Student: The target is bacterial 1-deoxy-D-xylulose-5-phosphate synthase.

Target sequence: MLKYIELKSGQNDQGPAWIARVKLSKSGRTVYFNGKALKRADGKGISANYFDLETGEEYWVSGVKKNAQDRHWAGAGIVWIESGVVAEYLKIIGADKIDECLLKVIADLPETEVEKFRNLENTRLA

Starting binder: GRPASDLTPQEFVYLADGWTEVEGSPEARRIMRELGIEPSPEMPEAIKRVFEELLRNNPEFRAEYERHPKEFDAFMAQLEAAQ

Every structure and outcome here is a computational prediction about the interface, not a measurement.

What happens with E64→N, where the binder's glutamate rests against target I46?

Tutor: Predicted affinity stays about level, so the starting design is kept. The shorter asparagine only grazes I46, suggesting that this contact contributes little.

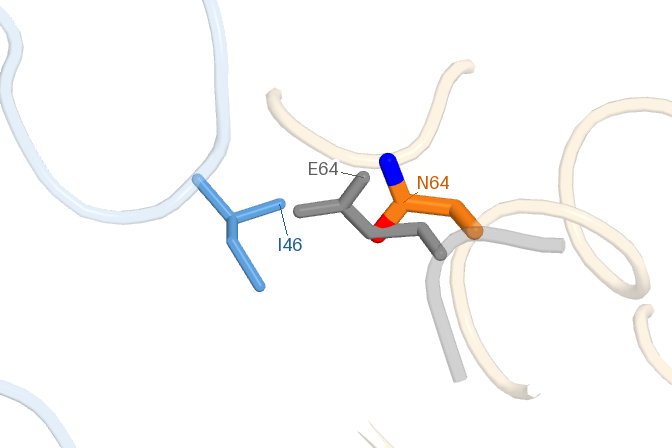
E64→N beside target I46, with the old side chain gray, the new one orange and target residues blue. These views use one predicted model apiece and draw its polar contacts as dashes; the text follows the consensus of the predictions, so the two can differ.

Student: Binder Q10 hydrogen-bonds to the target backbone at G43, G45 and A48. What about Q10→L?

Tutor: It scores about the same and is not adopted. Leucine gives up those bonds but lies against target D42 and W60, which may compensate.

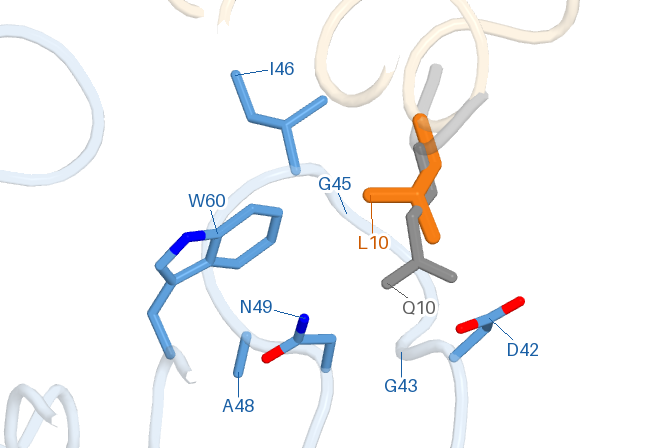
Q10→L with target D42, G43, G45, A48 and W60.

Student: And Y14→A? That tyrosine hydrogen-bonds to target N49 and leans on both N49 and W60.

Tutor: The modelled interaction gets weaker. The alanine cannot be placed reliably, but a methyl group probably cannot replace the ring's packing or the hydroxyl's bond.

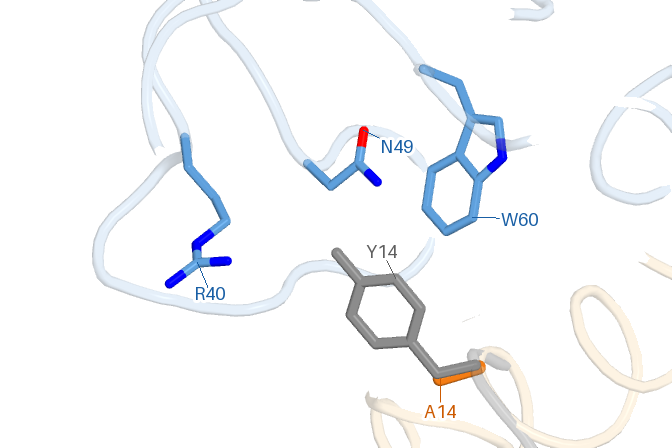
Y14→A with target R40, N49 and W60.

Student: Binder E71 touches target W73 and sits near the similarly charged target D13. How does E71→Y fare?

Tutor: Predicted binding is essentially unchanged, so E71 stays. Tyrosine hydrogen-bonds to D13 and still meets W73, but binder Q10 and Y14 lose contacts, perhaps cancelling the gain.

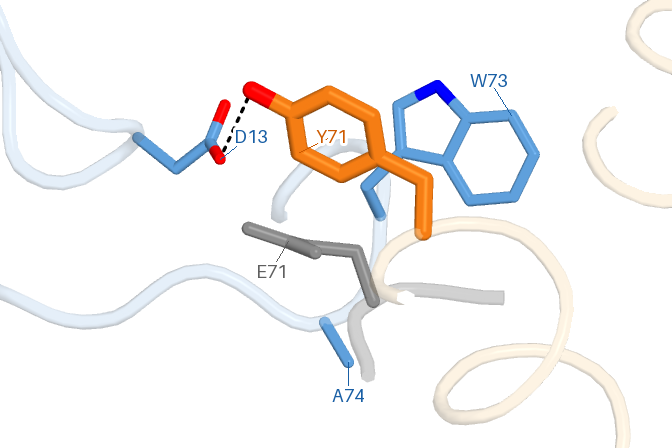
E71→Y with target D13, W73 and A74.

Student: What does D17→E do, given the aspartate's salt bridge to target K65?

Tutor: It is predicted to boost binding and becomes the best design so far. Glutamate keeps the bridge, while also touching target H72 and hydrogen-bonding to the W73 backbone. Its extra methylene probably supplies the reach.

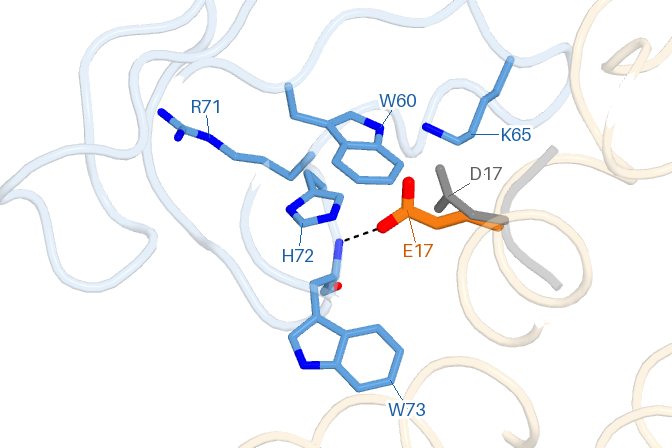
D17→E with target K65, H72 and W73.

Student: Suppose that glutamate, with its links to target K65, H72 and W73, is replaced through E17→W.

Tutor: Predicted affinity decreases. Tryptophan lies against K65 and H72 but forms neither the salt bridge nor the backbone bond, so bulk seems a poor substitute for polar pairing here.

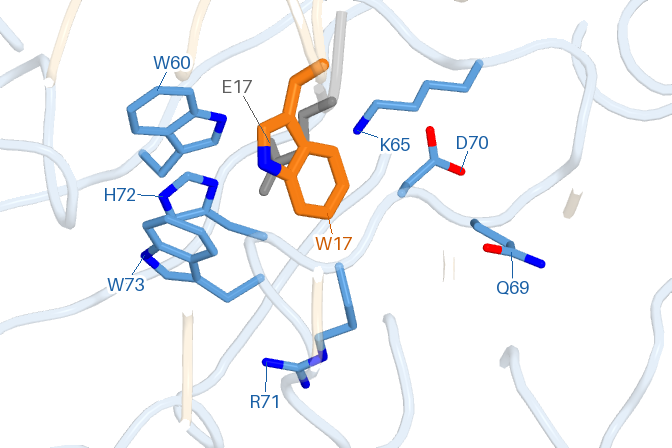
E17→W with target K65, H72 and W73.

Student: Next is V13→H + E21→L + F75→R. Binder V13 nestles among target I46, W60 and W73, E21 bonds to the backbone of target G63, and F75 touches target W73.

Tutor: This variant scores far below the best design so far, and none of the new side chains has a dependable position. Polar groups may suit the hydrophobic patch around W73 poorly, but no single change can be blamed.

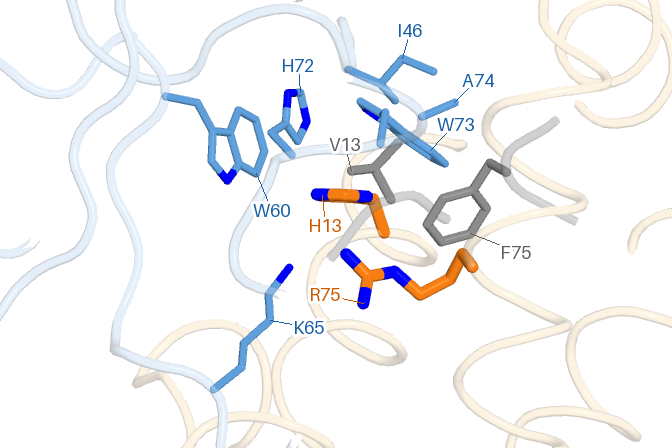
V13→H + F75→R with target I46, W60 and W73.

Student: Binder Q78 only brushes target W73, A74 and G75. What comes of Q78→R?

Tutor: The modelled interaction gets stronger, and R78 joins E17 in the best design so far. Arginine hydrogen-bonds to the target backbone at R71, W73 and G75 and rests on target A74. Its length and multiple donors likely suit this loop's carbonyls.

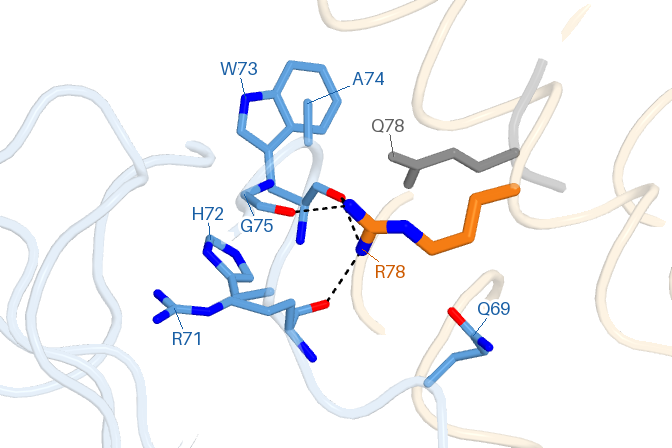
Q78→R with target R71, W73, A74 and G75.

Student: Consider E17→D + T20→G + F75→Y. Binder E17 contacts target K65, H72 and W73. Binder T20 pairs its backbone with target K66 and touches N67, while binder F75 sits against target W73.

Tutor: Predicted affinity increases, so all three are carried forward. D17 forms a salt bridge with K65 and a hydrogen bond with target W60, G20 preserves the backbone pairing, and Y75 adds a bond to the W73 backbone. Binder H68 also settles against W73. The credit cannot be divided, so this does not show that aspartate alone beats glutamate.

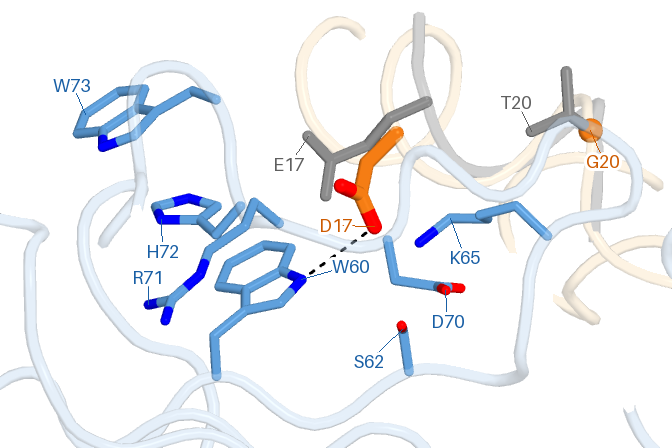
E17→D + T20→G with target W60, K65, H72 and W73.

Student: How about Q10→Y + V13→W + G20→F? Binder Q10 engages target G43, K44 and G45, V13 touches target I46 and W60, and G20 pairs with target K66.

Tutor: The combination underperforms badly in silico. The new residues' placement is uncertain. Three aromatic rings may crowd the interface, though their effects cannot be separated.

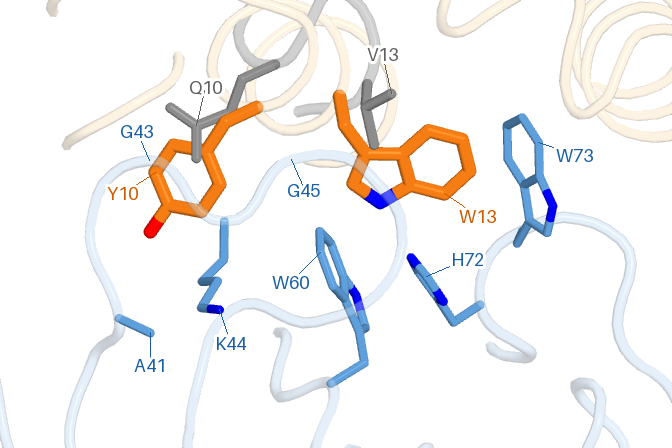
Q10→Y + V13→W with target G43, K44, G45 and W60.

Student: Binder Y75 lies against target W73 and bonds to its backbone. What follows from Y75→S?

Tutor: Predicted affinity decreases sharply. Serine still touches W73, but the hydrogen bond disappears. A hydroxyl apparently needs the ring to carry it far enough, and the ring offers more packing surface too.

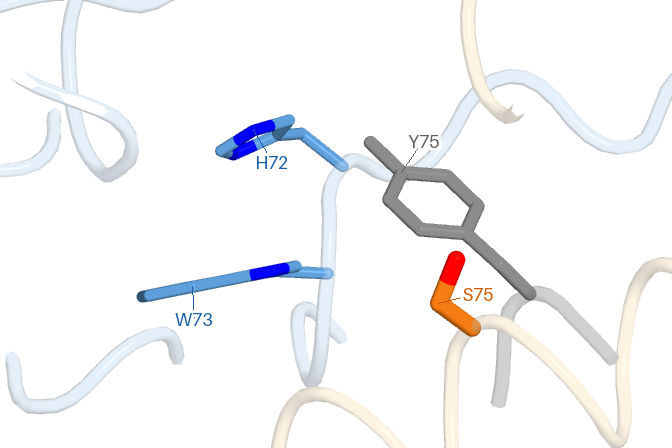
Y75→S with target H72 and W73.

Student: Take G18→D + E71→M + A74→G. Binder G18 has no consistent partner, E71 touches target W73 and A74 near D13, and binder A74 meets the target's own A74.

Tutor: The modelled interaction gets much weaker. M71 reaches target I46 and W73, but D18 merely skims target S62 and K65, and G74 nearly loses target A74. Glycine may also loosen its helix, although the cause is not isolated.

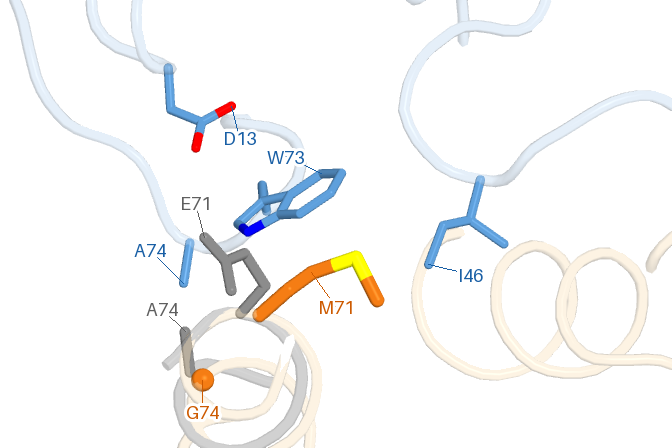
E71→M + A74→G with target D13, I46, W73 and A74.

Student: Binder K70 makes only glancing contact with target A74. Where does K70→E land?

Tutor: It scores below the best design so far. Glutamate makes the same faint contact, so the contacts do not explain the drop.

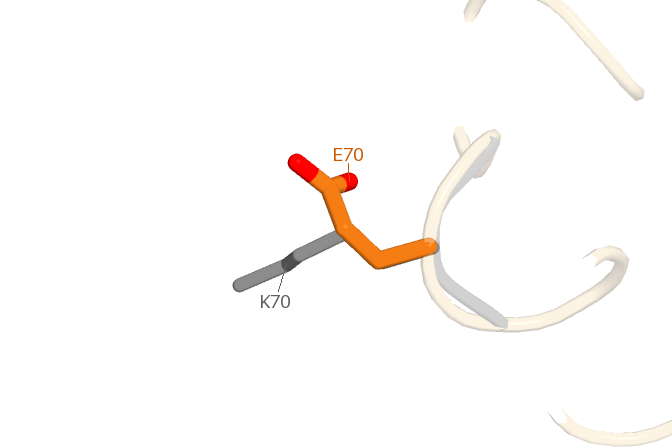
K70→E, with no target residue near enough to be drawn.

Student: What about H68→I, in a binder loop where the histidine leans on target W73?

Tutor: That is predicted to diminish binding greatly. Isoleucine hardly reaches W73, and although other binder residues gain contact there, binder Y75 loses its backbone bond. The flat histidine ring may help organize this cluster.

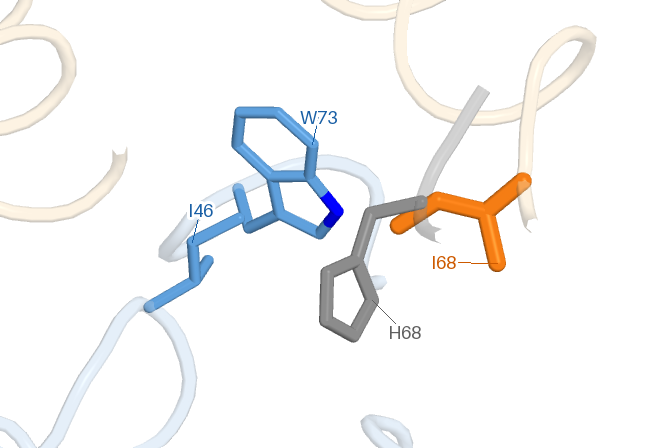
H68→I with target I46 and W73.

Student: Binder E27 forms a salt bridge with target R40. How does E27→W compare?

Tutor: It underperforms in silico by a wide margin. Tryptophan rests against R40 but offers no opposite charge, which probably accounts for the loss.

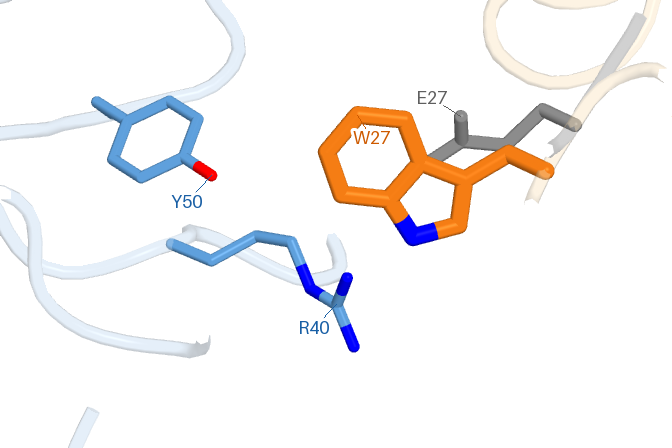
E27→W with target R40 and Y50.

Student: And A74→V, where the binder's alanine touches target A74?

Tutor: The variant scores far below the best design so far. Valine keeps that contact, but binder R78 loses its bond to the target W73 backbone. The branched side chain may shift how the helix meets the loop.

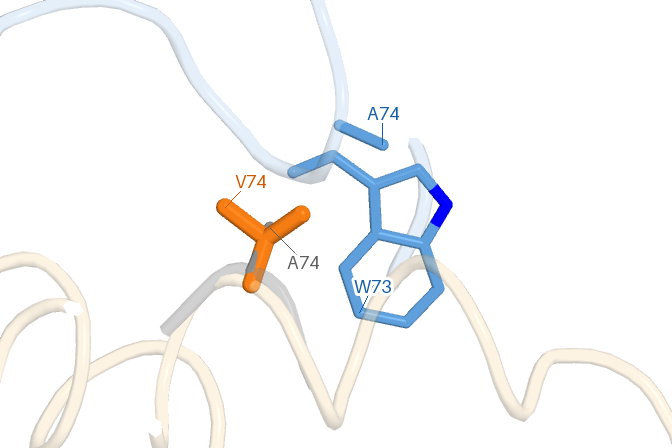
Binder A74→V with target W73 and A74.

Student: Binder V13 sits against target I46 and W60. What is the effect of V13→I?

Tutor: Predicted affinity decreases steeply. Isoleucine keeps both contacts and adds target W73, yet binder D17 loses its hold on W60 and binder Q10 its bond to target G43. Even one extra carbon may displace neighbors, despite new contacts elsewhere.

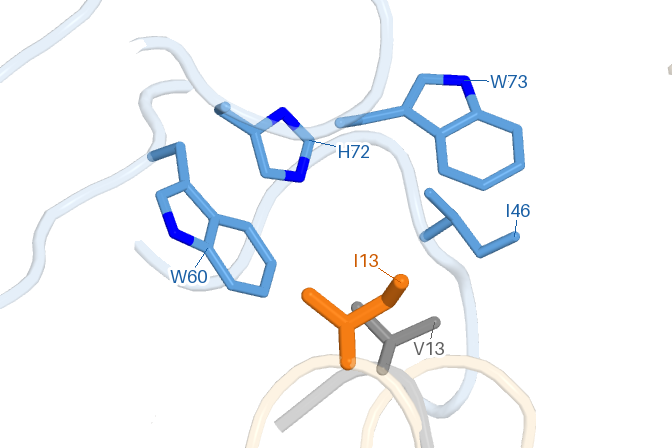
V13→I with target I46, W60 and W73.

Student: Which design is best overall?

Tutor: The one carrying T20→G + F75→Y + Q78→R, with position 17 back at aspartate. It scores far above the start, and its interface is predicted with confidence.

Final binder: GRPASDLTPQEFVYLADGWGEVEGSPEARRIMRELGIEPSPEMPEAIKRVFEELLRNNPEFRAEYERHPKEFDAYMARLEAAQ

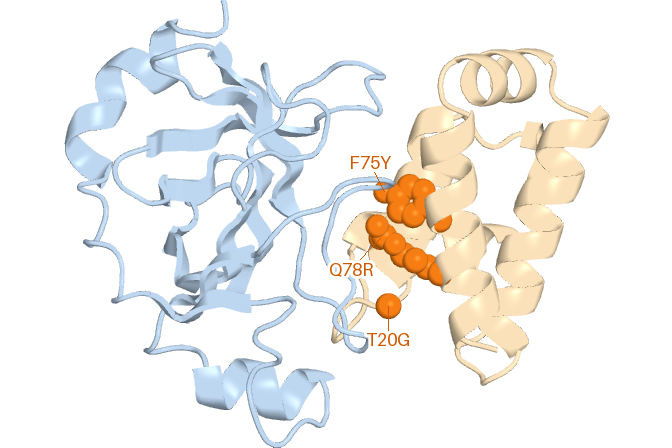
The final complex, with the target pale blue, the binder pale orange and side chains that differ from the start as orange spheres.

Student: So what does this target want from a binder?

Tutor: Against target I46 and W60, the predictions favor a compact valine at binder position 13 and a tyrosine at 14. They favor acids at 17 and 27, facing target K65 and R40, while binder residues 20 to 22 hydrogen-bond along the target backbone. Around the target's W73 loop, they favor histidine at binder position 68, a small alanine at 74, and donors long enough to reach the backbone: tyrosine at 75 and arginine at 78.

Binder positions 10, 64 and 71 each tolerate the one change tried alone. The predictions disfavor extra bulk at 13 or 74, small residues in place of either tyrosine, tryptophan in place of the paired acids, isoleucine at 68 and a charge reversal at 70.